# Mutations in a minibinder against a Chlorobium/Pelodictyon ATP-binding protein

A loop arginine of the target, an ATP-binding protein from the Chlorobium/Pelodictyon group, met the starting binder through a combination of packing, hydrogen bonding and charge pairing. The site also took in a strand and one face of a helix. All structures and outcomes here came from a structure prediction model, not from measurement, and real binding may differ.

Target sequence: MGECVITVRGSVDAYEALREEVRLFAAEEGYGRDFCGQLQLSLKELFVNAVRHGNRGMEHLRITFRFQASLEANGPVLRVSVTDCGSGFALADLADPTSPQFLLRSSGRGMYIISSIAEIVGVERHGPGCTLRLRYAPY

Starting minibinder, 85 residues: MTLIERVKEIYEILGVPVSQRGDILRFRLGGVIFINEVSTLRQAAANLRDIYDFARAVGAPEEALRAFKREVERVEREAEEEARR

The two are predicted to dock like this:
Amino acid sequence: MGECVITVRGSVDAYEALREEVRLFAAEEGYGRDFCGQLQLSLKELFVNAVRHGNRGMEHLRITFRFQASLEANGPVLRVSVTDCGSGFALADLADPTSPQFLLRSSGRGMYIISSIAEIVGVERHGPGCTLRLRYAPY
Amino acid sequence: MTLIERVKEIYEILGVPVSQRGDILRFRLGGVIFINEVSTLRQAAANLRDIYDFARAVGAPEEALRAFKREVERVEREAEEEARR
Repeated sequence: MGECVITVRGSVDAYEALREEVRLFAAEEGYGRDFCGQLQLSLKELFVNAVRHGNRGMEHLRITFRFQASLEANGPVLRVSVTDCGSGFALADLADPTSPQFLLRSSGRGMYIISSIAEIVGVERHGPGCTLRLRYAPY
Repeated sequence: MTLIERVKEIYEILGVPVSQRGDILRFRLGGVIFINEVSTLRQAAANLRDIYDFARAVGAPEEALRAFKREVERVEREAEEEARR
């Protein structure tokens, strides 16, 4: 099972690169077409949120996605983390940064999409940045 | 030599093939696929430092780590100097 780390800035070109690399990763792991579509939909919302809060006109700010595929007793699992380096404003800072539900408060339709596809495992603050951890059940 | 061409050569010090597509570098190290966008000196320095830490953690050869670290430090210094202007 594979692992992939993607580090980009918050531009349209960077999103296209993210989308293509995730497509390749998902194909290599053998994920089904419907799940790949849901994964891509959730990643779009995650990217938009990271850019909106972490890249407020600061193009040098990084966004890091980590994908870790595994096969567990109940089937395939995909763990995804999204880390921003926002200068004092991150998704976690909008409410209780230790709350797994902060995305539901900070974004309407995007939050519903993400939570309907993935389990939000946790939110961790690292200096100026924040890491959101998610777990998917690929099919 | 462009920044991305320079950064690609620095990553190659670790002994792995590095491919480039546009502003994106792709390589495999320690069983992990890394995809790094190279756009600014500051971003490049940060990415290089992260890869150095990872390469150490997975036991990359010491000679390669030393050479790689020297280039990381050089890029970091240049990024700091650029930021002061």

That arginine, target Arg62, faced the binder's second helix. The binder's third strand paired with the target backbone from Glu3 to Thr7, and its second strand reached target Ala17 and Glu21. Each mutant was made from the working design, the best sequence up to that point, and compared with it.

## The salt bridges and the paired strand

Asp50His altered a residue of the binder's second helix that had formed a salt bridge with target Arg62. The mutant came out behind in the prediction and was set aside. It could not be placed reliably on the target, so the cost of losing the charge could not be separated from that of adding a histidine ring.

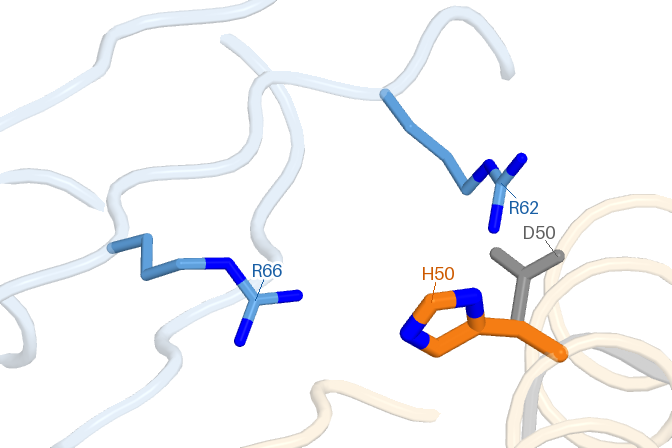
Asp50His laid onto the earlier pose near target Arg62 and Arg66, with the old side chain gray, the new one orange and target residues blue. Throughout, dashed lines are the polar contacts of just the one model drawn; the text counts only contacts that most of the models share.

Arg26Pro replaced the arginine on the binder's second strand that had paired with target Glu21. By the model, this mutant was far less likely to bind, and Arg26 stayed. No dependable complex emerged. Proline lacks both the positive charge and the backbone NH used in strand pairing, and either loss could have contributed.

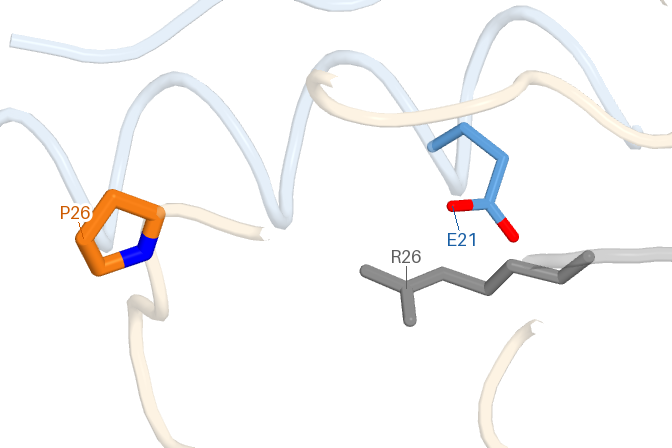
Arg26Pro laid onto the earlier pose, beside target Glu21.

Ile33Val shortened a third-strand binder residue whose backbone had hydrogen-bonded to target Glu3 and Val5. It fell behind the working design in the prediction and was not kept. Its position on the target was uncertain, and since valine can make the same backbone bonds, the contacts offered no explanation.

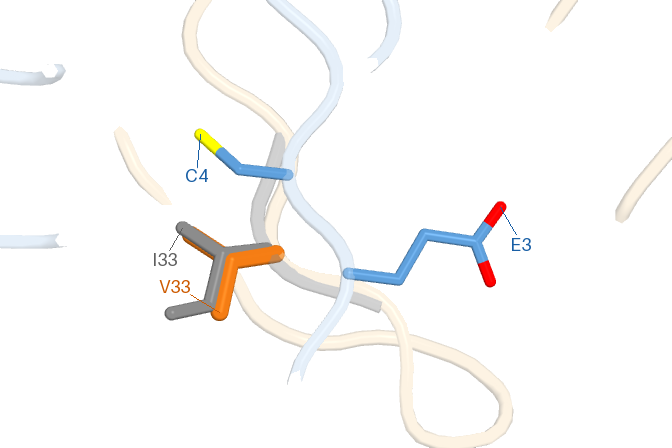
Ile33Val beside target Glu3 and Cys4.

Ile33Met/Glu37Lys changed the same position together with binder Glu37, which had paired with the backbone of target Thr7, packed against Val8 and Arg9, and held Arg9 by a salt bridge and a hydrogen bond to its backbone. The double mutant came out far behind in the prediction and was dropped, with no trustworthy placement. Lysine may have been repelled by Arg9, but the methionine could also have been responsible.

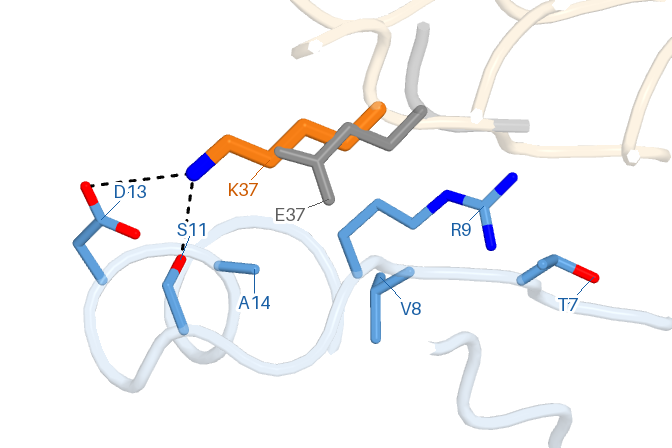
Glu37Lys from the double mutant, with target residues including Thr7, Val8 and Arg9.

Asn47Ala removed an amide on the binder's second helix that had hydrogen-bonded to target Arg62. The model rated the mutant less likely to bind, so Asn47 remained. The complex was poorly defined, although alanine's inability to accept that side-chain bond was a plausible cause.

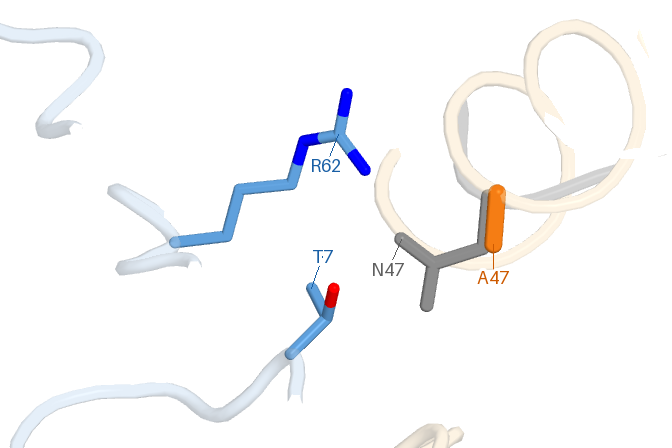
Asn47Ala near target Thr7 and Arg62.

## Around target Arg9 and along the binder's second helix

Ser39Arg put a long, positive side chain in a binder loop, where serine had only grazed target Arg9. The prediction was essentially unchanged, and the working design stood. Arg39 formed a salt bridge with target Asp13, and the binder shifted. Binder Arg26 gained packing against target Glu21, and binder Ile33 gained contacts with target Ile6 and Thr7, while binder Ile24, Val32 and Phe34 lost their packing against target Ala17, Glu3 and Val5, respectively. The gains and losses may have cancelled.

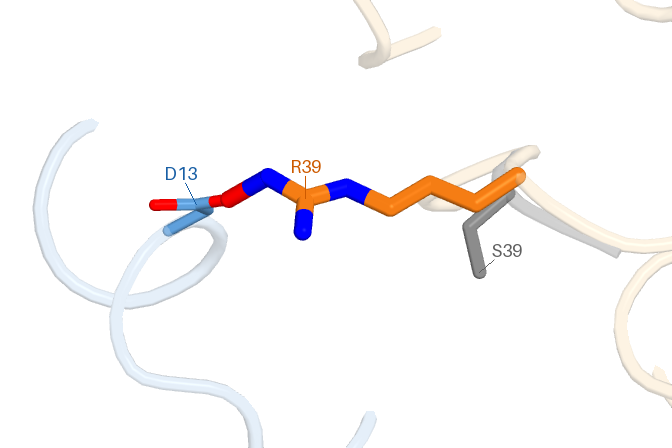
Ser39Arg and target Asp13, with the old binder laid onto the new pose.

Glu37Val exchanged the binder glutamate that had engaged target Thr7, Val8 and Arg9 for a small hydrophobic residue. The mutant came out level in the prediction and was not adopted. Val37 kept the backbone pairing with Thr7 and the packing against Val8 but lost contact with Arg9. The salt bridge thus seemed dispensable, or else valine's preference for strands made up for it.

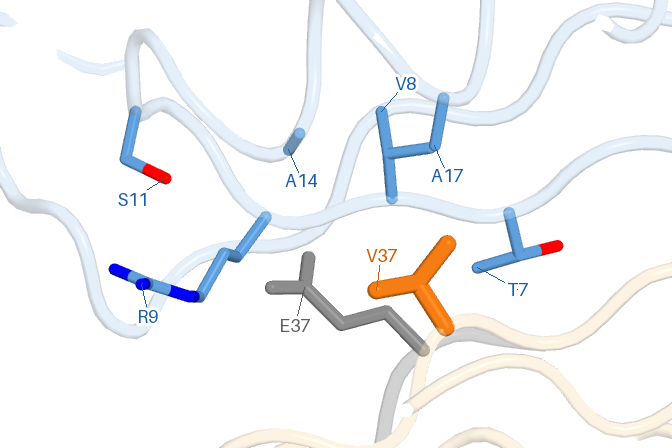
Glu37Val among target residues including Thr7, Val8, Arg9 and Ala14.

Asp53Leu changed a residue of the binder's second helix that had made no consistent contact with the target. Binding became less likely, by the model, and Asp53 was retained. No reliable pose was obtained, and the interface contacts did not account for the result.

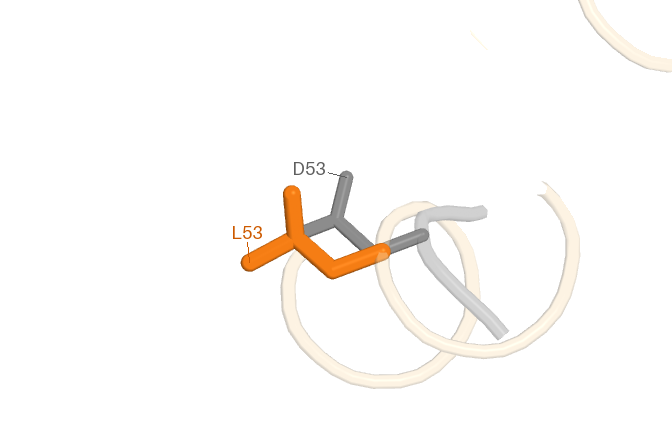
Asp53Leu, with no target residue close enough to be drawn.

Gln43Phe introduced an aromatic ring on the same helix, where glutamine had lightly brushed target Val8, Arg9, His60 and Arg62. This mutant came out far ahead in the prediction and became the working design. Phe43 packed against target Thr7, Val8, Arg9 and Arg62. The ring probably filled a loosely occupied space between the target's strand and loops, where the long arginine side chains offer surface for packing as well as charge.

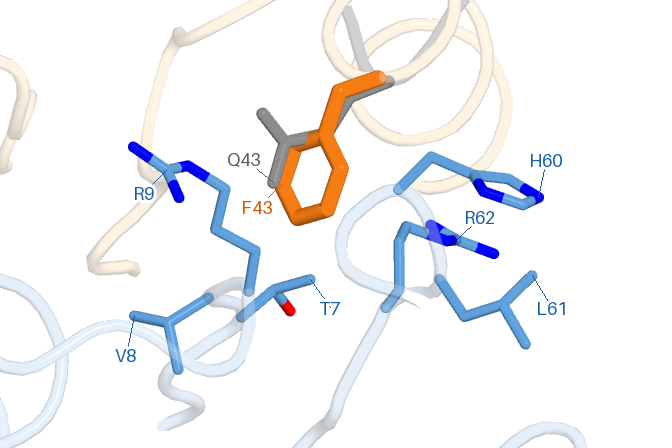
Gln43Phe with target Thr7 to Arg9 and His60 to Arg62.

## The binder's third strand and adjoining loop

Ile35Val trimmed a binder residue that had paired with the backbone of target Val5 and Thr7 and rested against Ile6 and Glu21. By the model, the mutant was more likely to bind, and Val35 was carried forward. Valine preserved all those contacts, while binder Arg42 lost its hydrogen bond and packing with target His60. The smaller side chain may have fitted more comfortably, but the contacts did not show why it helped.

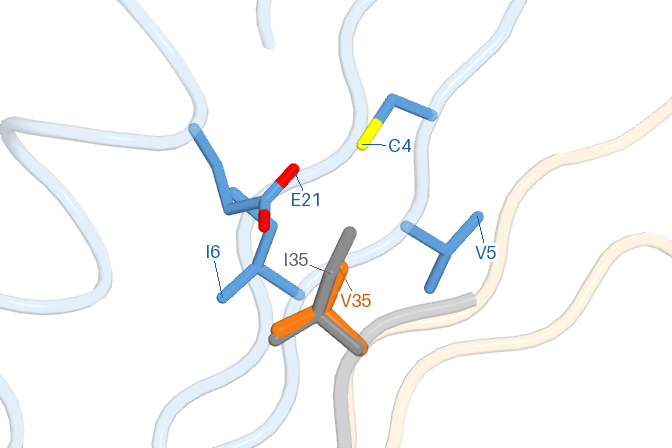
Ile35Val with target Cys4, Val5, Ile6 and Glu21.

Ile33Val/Ser39Ala combined a strand mutation with a loop mutation. Binder Ile33 had paired with target Glu3 and Val5 and by now touched Cys4, while binder Ser39 had packed against target Arg9 and hydrogen-bonded to it. The pair came out ahead in the prediction, and both entered the working design. Val33 kept the isoleucine's contacts, Ala39 kept the packing without the hydrogen bond, and binder Arg21, on the first strand, gained a salt bridge with target Glu21. This mutant alone could not show which mutation mattered.

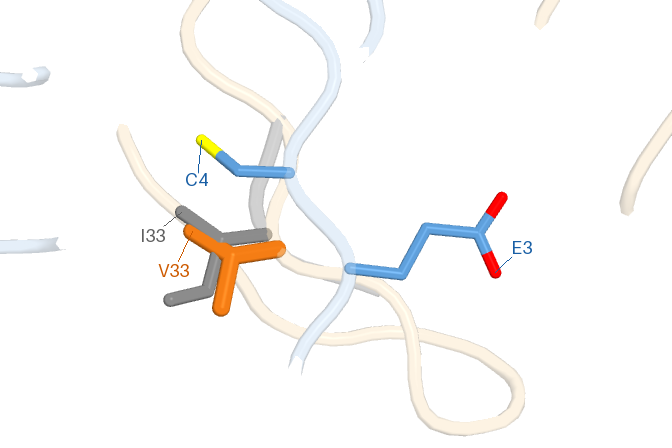
Ile33Val from the double mutant, beside target Glu3 and Cys4.

Val33Ile restored the original binder residue where valine had contacted target Glu3, Cys4 and Val5. The model found it about as likely to bind, so Val33 stayed. Isoleucine made the same contacts. This suggested that Ser39Ala had supplied the preceding gain, and that the earlier penalty for Ile33Val had depended on the surrounding sequence.

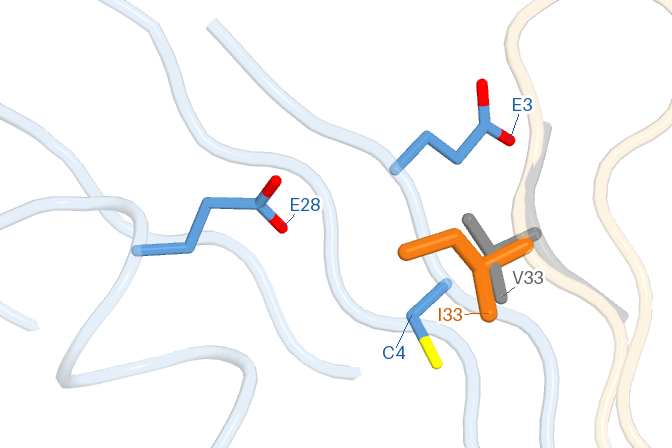
Val33Ile near target Glu3, Cys4 and Glu28.

## The contacts with target Arg62, Glu21 and Arg9

Asn47His/Asp50His replaced the binder residues that had held target Arg62 by a hydrogen bond and a salt bridge. The prediction put this mutant behind, and neither mutation was kept. His47 only skimmed target Thr7, and His50 found no stable partner. Binder Ala46 also lost contact with Arg62, binder Phe43 with target Val8, and binder Arg21 with target Glu21. The helix had probably loosened against the target, though neither histidine could be singled out.

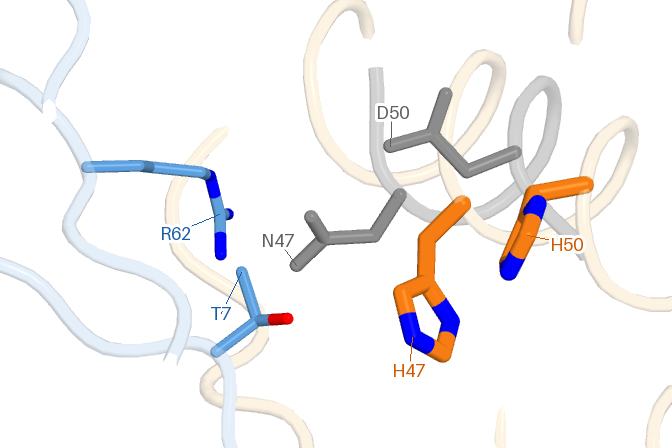
Asn47His/Asp50His with target Thr7 and Arg62.

Arg26Ala cut back a binder arginine that had formed a salt bridge with target Glu21. The mutant was far less likely to bind, by the model, and was discarded. Ala26 made no lasting contact with the target. Because alanine retains a normal backbone NH, the large setbacks with both alanine and proline pointed to the arginine side chain itself, most likely its charge pairing.

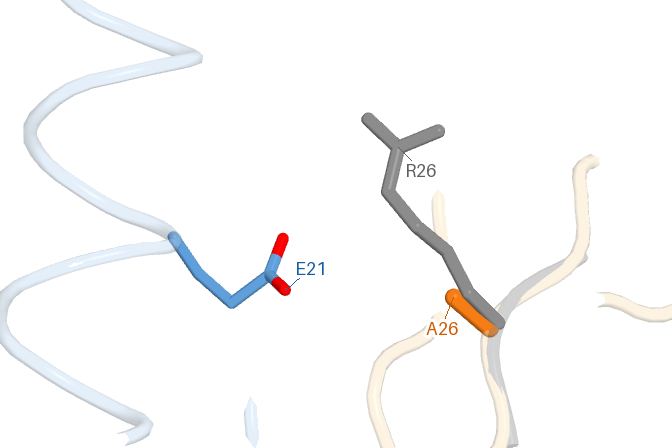
Arg26Ala opposite target Glu21.

Glu37Asp shortened the acidic binder residue that had contacted target Thr7, Val8 and Arg9, leaving its charge intact. It came out behind in the prediction, and Glu37 remained. Asp37 made the same contacts, salt bridge included, so these did not explain the difference. Aspartate's poor suitability for strands was a possible reason, consistent with the earlier tolerance of valine.

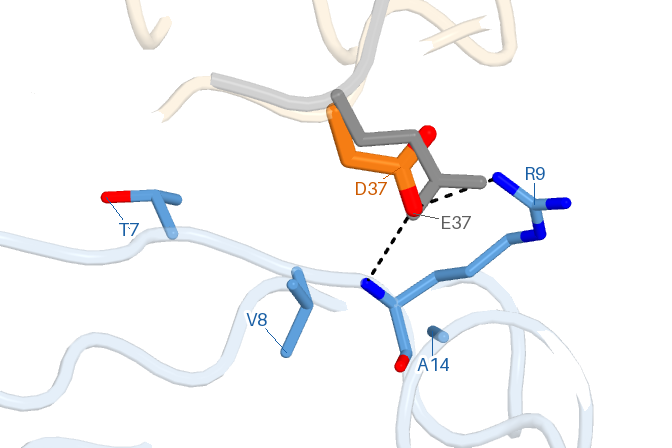
Glu37Asp with target Thr7, Val8, Arg9 and Ala14.

Phe43Tyr added a hydroxyl to the binder ring that had lain against target Thr7, Val8, Arg9 and Arg62. The model judged binding less likely, and the working design kept Phe43. Tyr43 hydrogen-bonded to the backbone of target Val8, Arg9 and Leu61, and its packing extended to His60 and Leu61 but no longer included Thr7. Binder Arg42 regained contact with His60, while binder Arg21 lost its salt bridge with target Glu21. The new hydrogen bonds may not have repaid the cost of burying a polar group.

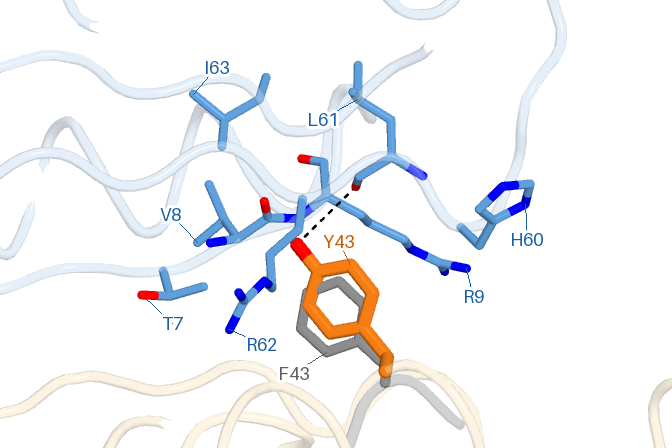
Phe43Tyr with target Thr7 to Arg9 and His60 to Ile63.

Asp50Leu placed a hydrophobic side chain where the binder's aspartate had paired with target Arg62. The mutant came out neither ahead nor behind in the prediction, and Asp50 was retained. Leu50 had no consistent target contact. The salt bridges from binder Arg21 to target Glu21 and from binder Glu37 to target Arg9 disappeared, as did the packing of binder Ala46 against Arg62. Why these losses carried no evident cost was unclear, but the Asp50 salt bridge appeared inessential in this sequence.

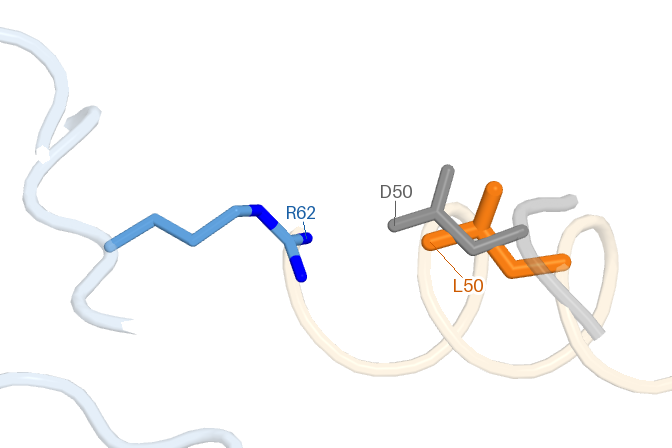
Asp50Leu beside target Arg62.

## The whole interface

The best design carried Ile33Val/Ile35Val/Ser39Ala/Gln43Phe. It came out far ahead of the starting design in the prediction, and its interface was modelled with confidence.

Final sequence: MTLIERVKEIYEILGVPVSQRGDILRFRLGGVVFVNEVATLRFAAANLRDIYDFARAVGAPEEALRAFKREVERVEREAEEEARR

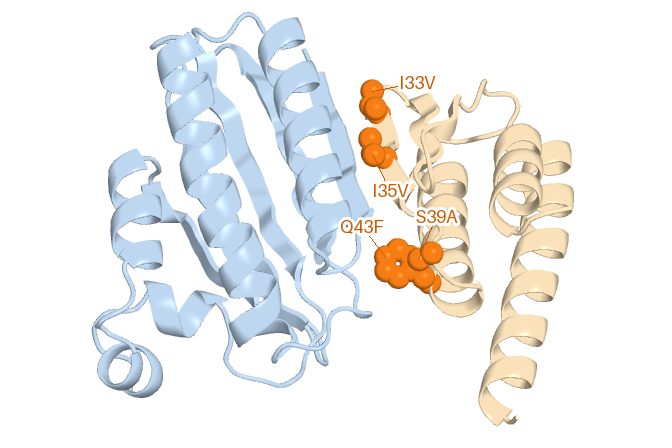
The final complex, with the target pale blue, the binder pale orange and side chains that differ from the start as orange spheres.

The predictions favored a binder strand that paired with target Glu3, Val5 and Thr7 through the backbone of positions 33, 35 and 37. Valine was preferred to isoleucine at 35, either served at 33 in the final sequence, and glutamate or valine suited 37. Among the binder's side chains, the strongest preferences were for arginine at 26, facing target Glu21, and phenylalanine at 43, packed against target Thr7, Val8, Arg9 and Arg62. Alanine appeared to suit position 39, and asparagine at 47 supplied a hydrogen bond to target Arg62, while position 50 accepted aspartate or leucine.

The model disfavored alanine or proline at binder position 26, aspartate at 37, tyrosine in place of Phe43, alanine at 47, histidine at 50 and leucine at 53, as well as the pairs Ile33Met/Glu37Lys and Asn47His/Asp50His. Extra polar contacts did not by themselves improve predicted binding. Overall, the predictions favored intact strand pairing, a positive charge opposite target Glu21 and a nonpolar ring against target Arg9 and Arg62.